Side-chain variants of a minibinder against a prophage protein

The surface that the binder covered on its target, a prophage protein, consisted mainly of one helical face, where aliphatic side chains gave way to a cluster of lysines and arginines. Nearby loops added a more polar edge.

Target sequence: MKNIHCMVFGHDYKVTRNVTYHVKEYTCKNCKKELTTSSNGNLVELTPKFKEINDVLERIHHKRILRISKKQNKNTPKEPRLLIA

Starting binder sequence: NHNSPAARRRRIYARMLRRIIRIIRRLVRETNSVAIIKRATRRMLRLVLHVFPGNPELLAFLRDAIRENSIDELKDMMRHIVAYTSMLLADD

Structure prediction before any mutation:
């Protein structure tokens, strides 16, 4: 362990990327440890694999926002209310 | 609980989800039928509800794809959705 400050005082995380409204990336201001939101909502280590996952998710989220914006501007079709789980 | 009946059912659904993902990847390469891809996508949505019920973004992506009528846009959406879901399954 190279960062005694975090062992004594805990980590001080800031958000470094908003991937979606719910999934975020965090970095400790002191030791630079990185976390992200898992698929279950828990904070986990931001591995290179999770960075790749988050890149894909961000792209999909961005495309979805653009599609919703375009549809709201052109059409508001009446959708069936019958989607029952 | 790793060995609960619910955990076992989830693992069964996850295996089925991996299979439908492979089918969708093939369909995206090999067909231009919106209807065929949508049918597979609806099956994927039902499986995701059992495996990742707490992931509202994934559910929303799948519902959007089911409504998409452009073959090129549907294929692009499904490539991203299956890549994301595969990564979630591998981490799981």
């Amino acid at each position: 362990m190279k960062n005694i400050h975090c062992m004594v005082f805990g980590h001080d995380y800031k958000v470094t990327r908003n991937v979606t409204y719910h999934v975020k990336e965090y970095t400790c201001k002191n030791c630079k440890k990185e976390l992200t939101t898992s698929s279950n909502g828990n904070l986990v280590e931001l591995t290179p694999k999770f960075k790749e996952i988050n890149d894909v998710l961000e792209r999909i989220h961005h495309k979805r926002i653009l599609r919703i914006s375009k549809k709201q501007n052109k059409n508001t079709p009446k959708e069936p209310r019958l989607l029952i789980a | 609980n790793h060995n609960s009946p619910a955990a076992r059912r989830r693992r069964i659904y996850a295996r089925m989800l991996r299979r439908i993902i492979r089918i969708i990847r093939r369909l995206v390469r090999e067909t231009n039928s919106v209807a065929i891809i949508k049918r597979a996508t609806r099956r994927m949505l039902r499986l995701v509800l059992h495996v990742f019920p707490g992931n509202p973004e994934l559910l929303a992506f799948l519902r959007d794809a089911i409504r998409e009528n452009s073959i090129d846009e549907l294929k692009d959406m499904m490539r991203h959705i299956v890549a994301y879901t595969s990564m979630l399954l591998a981490d799981d």

The 92-residue minibinder met this surface chiefly through its third and fourth helices. All structures and effects described here came from computation, and none was measured experimentally. Each candidate carried one change and was compared with the template, meaning the best design up to that point.

1. Versus the starting template, Asp91Ala was predicted to bind far better. In helix 4 of the binder, Asp91 had rested against target Phe50, whereas the alanine only grazed target Lys49 and Ile53. A carboxylate is costly to strip of water beside an aromatic ring, so the gain probably came from removing a poorly placed charge. This candidate became the template.

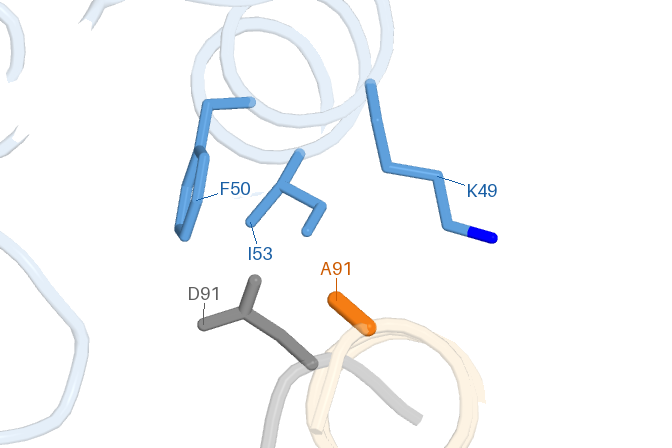
Asp91Ala near target Lys49, Phe50 and Ile53, with the old side chain in gray, the new one in orange and target residues in blue. In every panel, a dashed line is a polar contact in that particular model; the text counts only contacts that most of the models share.

2. As for Gly54Tyr, the binder was expected to bind about as well as before. The loop glycine had lain just within reach of target Ser39, Asn40 and Gly41, and the tyrosine settled against Asn40. An aromatic ring on this polar edge apparently offered little advantage, and the template was kept.

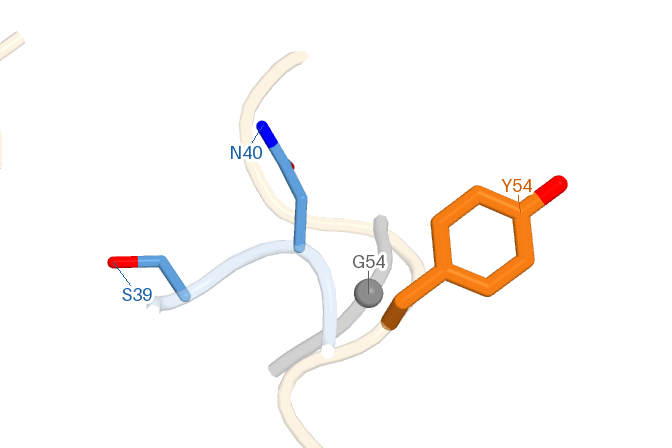
Gly54Tyr beside target Ser39 and Asn40.

3. Variant Tyr84Trp was computed to be strongly affinity-lowering. Tyr84, in binder helix 4, had nestled among target Ile53, Val56, Leu57 and Ile60. With tryptophan, the binder could not be placed reliably, so no new contacts could be assigned. The larger indole may not have fitted the aliphatic patch that accommodated the tyrosine ring. The change was dropped.

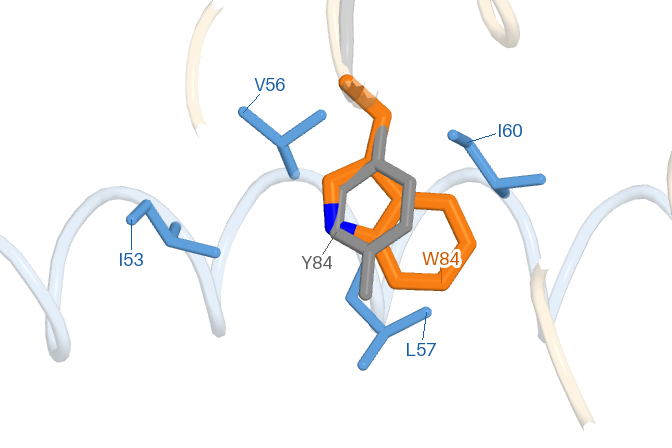
Tyr84Trp laid onto the template's pose, with target Ile53, Val56, Leu57 and Ile60.

4. Here Asn55Ser was examined, and predicted binding was essentially unaffected. The binder's loop asparagine had only brushed target Ser39, while the serine formed a backbone-to-backbone hydrogen bond with it. Binder Glu68 also gained a salt bridge to target Lys71. These additions brought no clear benefit, perhaps because water competes well for such polar groups, and Asn55 stayed.

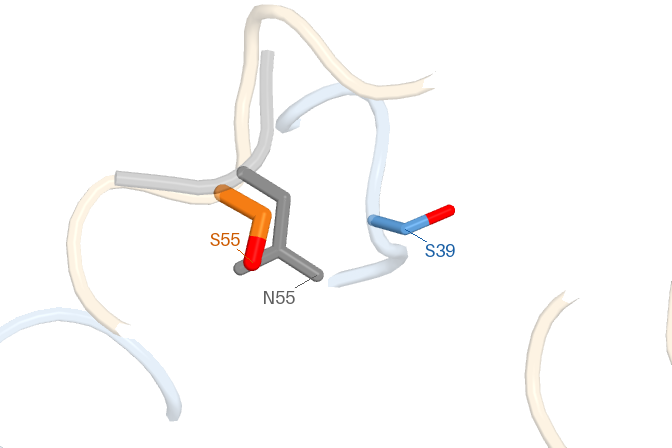
Asn55Ser beside target Ser39.

5. Versus the template, Glu68Trp bound far worse in the prediction. The binder's loop glutamate had made marginal contact with target Lys71, and the tryptophan lay against target Arg67 instead. Binder Met77 and His80 picked up contacts with target Ile60 and Arg59, respectively, while binder Phe52 left target Ser39. Replacing an acid with a bulky ring beside the basic cluster may have weakened charge attraction and shifted the binder. Glu68 was retained.

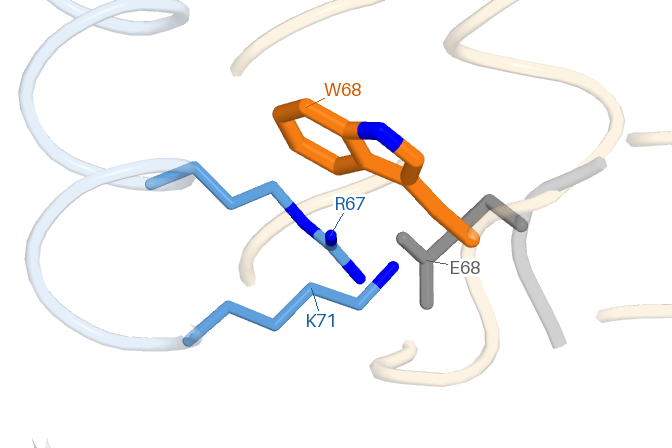
Glu68Trp with target Arg67 and Lys71.

6. As for Asp64Thr, the binder ended up with far weaker modelled binding. Asp64, in binder helix 3, had formed a salt bridge with target Arg64, and the threonine variant yielded no trustworthy arrangement of the complex. Loss of the charge pair was a likely cause, possibly compounded by the poor fit of a beta-branched residue in a helix. The template was unchanged.

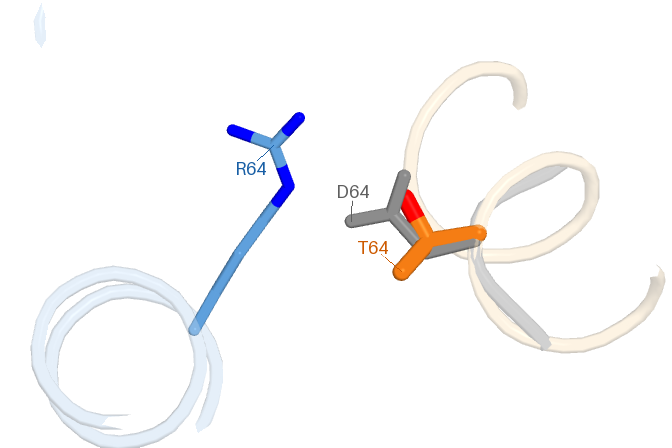
Asp64Thr laid onto the template's pose, with target Arg64.

7. Variant Phe52Tyr was predicted to be affinity-preserving. Both rings leaned on target Ser39 from the same binder loop, and the added hydroxyl found no hydrogen-bonding partner on the target. The shared aromatic ring seemed to supply whatever this position contributed, and the phenylalanine was kept.

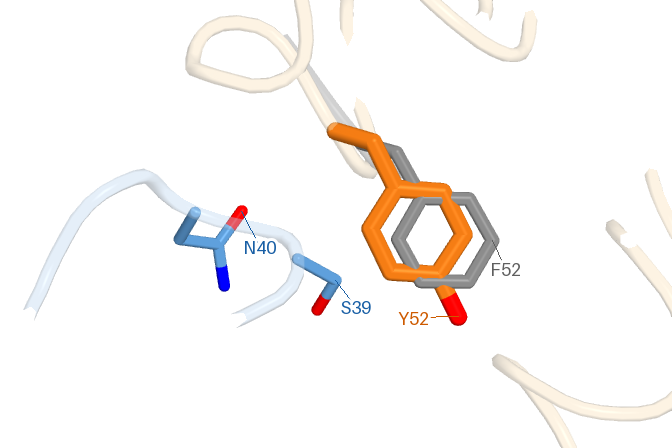
Phe52Tyr beside target Ser39 and Asn40.

8. Here His80Asp was examined, and computed binding was enhanced by it. In binder helix 4, the histidine had touched target Ile60 and Lys63 and hydrogen-bonded to the lysine. The aspartate kept the Ile60 contact and formed a salt bridge with Lys63, while binder Glu68 paired with target Lys71. A full negative charge probably complemented this basic region better than a largely neutral imidazole. Asp80 was carried forward alongside Ala91.

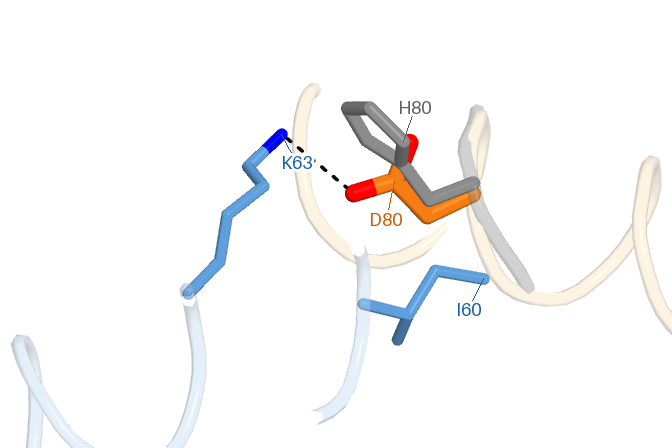
His80Asp with target Ile60 and Lys63.

9. Versus the updated template, Asp64Asn was predicted to bind worse. The salt bridge from binder Asp64 to target Arg64 gave way to a glancing contact. Because asparagine has nearly the size and shape of aspartate, this result pointed to the charge itself, consistent with the earlier threonine variant. The aspartate remained.

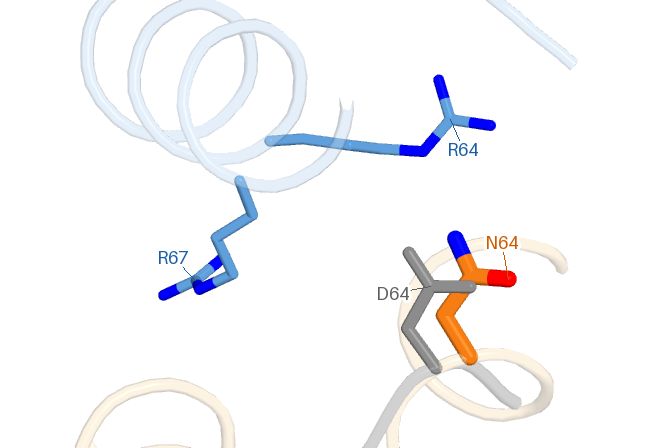
Asp64Asn with target Arg64 and Arg67.

10. As for Glu57Asp, the binder ended up with better predicted binding. From binder helix 3, the glutamate had hydrogen-bonded to target Thr20 and the backbone of target His22, lying against both residues and target Leu57. The aspartate kept the Thr20 bond and the packing with Thr20 and His22, but gave up the rest. The contacts did not explain the gain, although a shorter side chain may lose less freedom on binding. Asp57 joined the template.

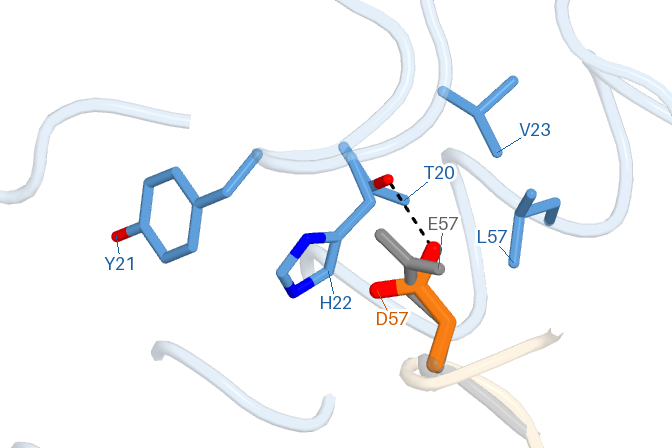
Glu57Asp among target Thr20, Tyr21, His22, Val23 and Leu57.

11. Variant Asp76Thr was modelled as affinity-preserving. Asp76, in binder helix 4, had formed a salt bridge with target Lys63, whereas the threonine had no lasting contact with the target. Binder Asp80 already paired with that lysine, which may have made another acid dispensable. The change was not adopted.

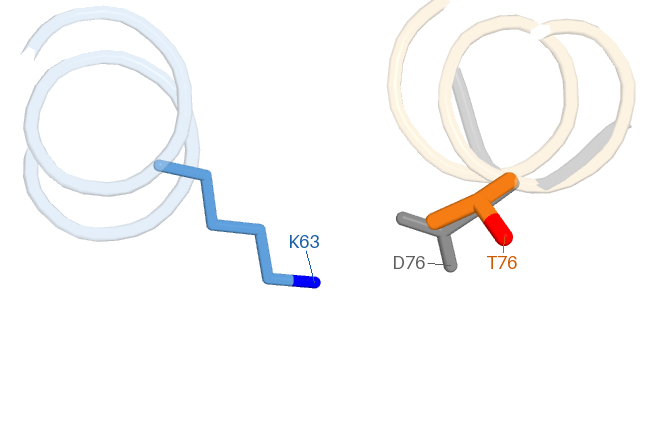
Asp76Thr near target Lys63.

12. Here Asp80Ile was examined, and expected binding was diminished by it. The isoleucine lay against target Ile60 and Lys63 but could not replace the aspartate's salt bridge to the lysine. The bridges from binder Asp76 to target Lys63 and from binder Glu68 to target Lys71 also disappeared, while binder Asp57 reached target Leu57. As in the comparison with histidine, charge pairing appeared more useful here than added packing. Asp80 was kept.

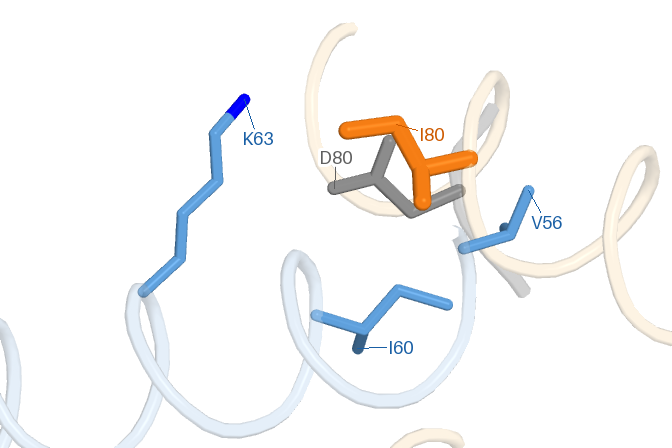
Asp80Ile with target Val56, Ile60 and Lys63.

13. Versus a template that now held Asp57 and Asp80, Phe52Tyr was computed to bind about equally well. The binder's ring again rested on target Ser39 with or without the hydroxyl. The intervening changes had apparently created no use for that group, and Phe52 stayed.

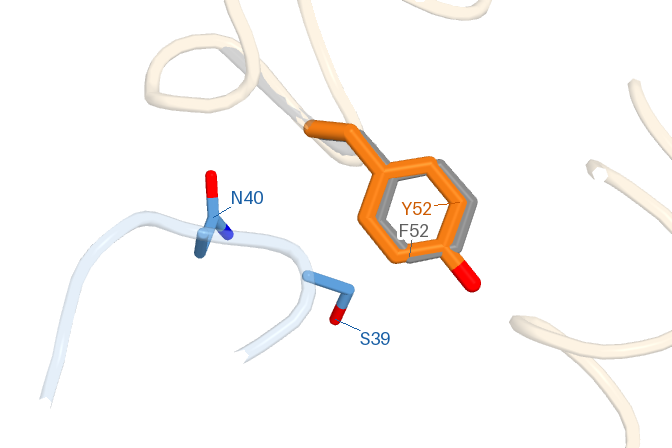
Phe52Tyr with target Ser39 and Asn40.

14. As for Gly54Asn, modelled binding ended up about where it had been. In this template the backbone of binder Gly54 hydrogen-bonded to target Asn40. The asparagine preserved that bond and added packing against the same residue. As with tyrosine, extra contact at this loop position seemed to count for little, and the glycine was retained.

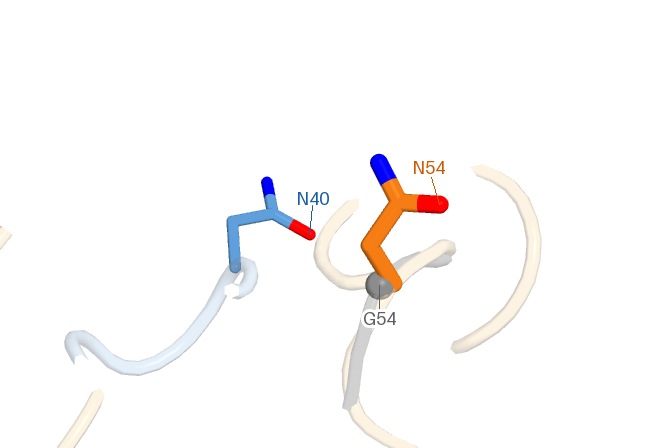
Gly54Asn beside target Asn40.

15. Variant Asn55Ser, repeated on the current template, was predicted to preserve affinity. Both asparagine and serine hydrogen-bonded to the backbone of target Ser39, suggesting that either small polar residue could fill the role. Binder Asp57 gained a hydrogen bond to target His22 and contact with target Leu57, and binder Tyr84 reached target Val56, all without evident benefit. The template stood.

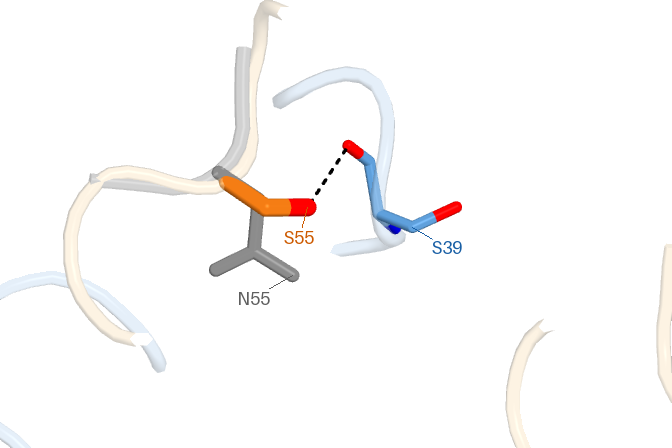
Asn55Ser with target Ser39.

16. Here Pro56His was examined, and computed binding was little affected. At the start of binder helix 3, proline and histidine each sat against target His22. Binder Asn55 gained a main-chain hydrogen bond with target Ser39, and binder Asp57 bonded to target His22 and touched target Leu57. Additional contacts around the polar edge again seemed to add little, and Pro56 was kept.

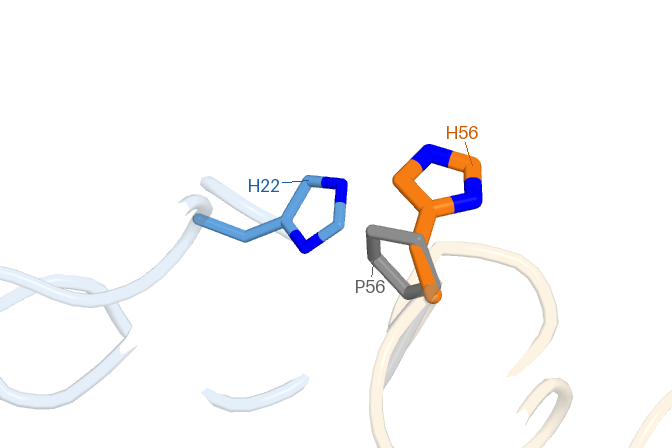
Pro56His beside target His22.

17. Versus the template, Phe61Leu was expected to bind about equally well. From binder helix 3, the phenylalanine had spanned target Leu57, Ile60, His61 and Arg64. The leucine reached only Ile60 and Arg64, and binder Tyr84 lost its contact with target Ile60. A smaller hydrophobic side chain apparently covered enough of this site, but it offered no gain and was not carried forward.

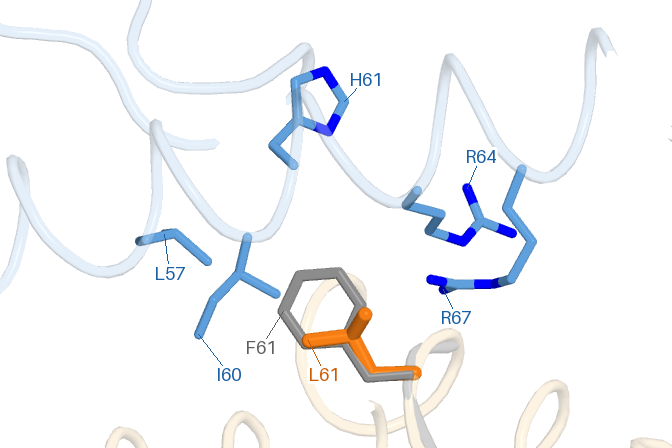
Phe61Leu with target Leu57, Ile60, His61, Arg64 and Arg67.

18. As for Tyr84Glu, the binder ended up with far weaker predicted binding. The tyrosine had covered target Ile53, Leu57 and Ile60, of which the glutamate retained only Leu57. Binder Phe61 also lost target Leu57 and His61, and binder Asp57 lost its packing with target Thr20. New salt bridges from binder Asp76 and Asp80 to target Arg67 did not compensate. A charge in place of the ring probably disrupted the nonpolar center of the interface, and Tyr84 was retained.

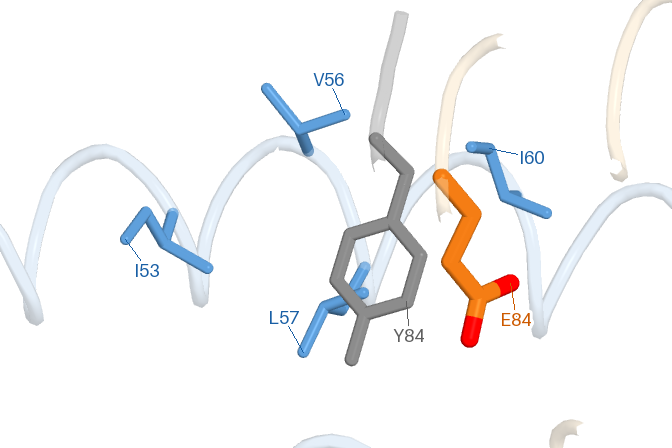
Tyr84Glu with target Ile53, Val56, Leu57 and Ile60.

19. Variant Val28Leu was computed to be affinity-preserving. The position lay in binder helix 1, and neither side chain made persistent contact with the target. A conservative exchange away from the interface presumably left the binding surface intact, and the valine stayed.

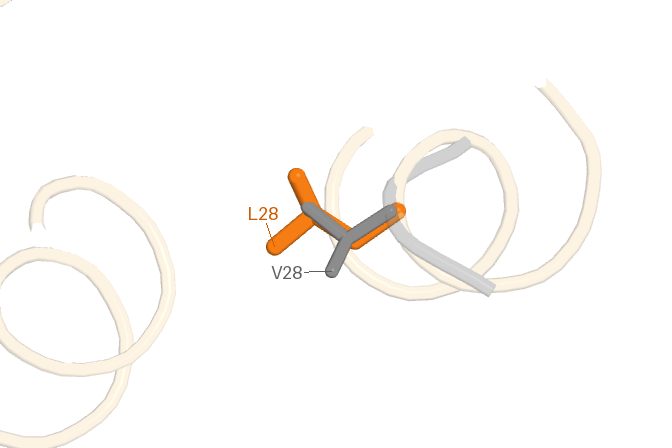
Val28Leu, with no target residue close enough to be drawn.

The best design overall was candidate 10, which carried Glu57Asp/His80Asp/Asp91Ala. It was predicted to bind far better than the starting design, and its interface was modelled with confidence.

Final binder sequence: NHNSPAARRRRIYARMLRRIIRIIRRLVRETNSVAIIKRATRRMLRLVLHVFPGNPDLLAFLRDAIRENSIDELKDMMRDIVAYTSMLLAAD

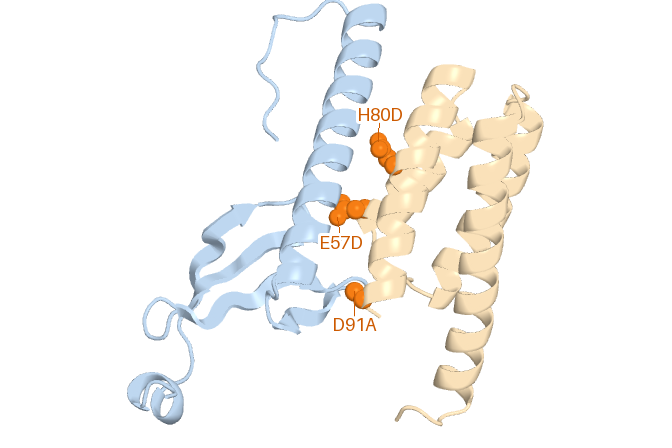
The whole final complex, with the target in pale blue, the binder in pale orange and the side chains of Glu57Asp/His80Asp/Asp91Ala as orange spheres.

Taken together, the predictions favored a binder that covered the aliphatic part of the target helix with well-fitted, largely nonpolar side chains. Binder Tyr84, lying on target Ile53, Leu57 and Ile60, was strongly preferred over both a larger ring and an acid. Binder position 61 accepted phenylalanine or leucine. Binder Met77, Met87 and Leu88 supplied further packing but were never varied. At binder position 91, near target Phe50 and Ile53, a small neutral residue was much preferred to aspartate.

Opposite the basic cluster, the predictions favored acids: binder Asp64 for target Arg64, binder Asp80 for target Lys63, and glutamate over tryptophan at binder position 68, near target Lys71. The binder's Asp76 appeared replaceable with Asp80 present. At the polar edge, aspartate was preferred to glutamate at binder position 57, facing target Thr20 and His22, while the changes tried at binder positions 52, 54, 55 and 56 made little difference. The binder features to avoid, by these predictions, were a negative charge at 84 or 91, tryptophan at 68 or 84, and loss of the carboxylate at 64 or 80.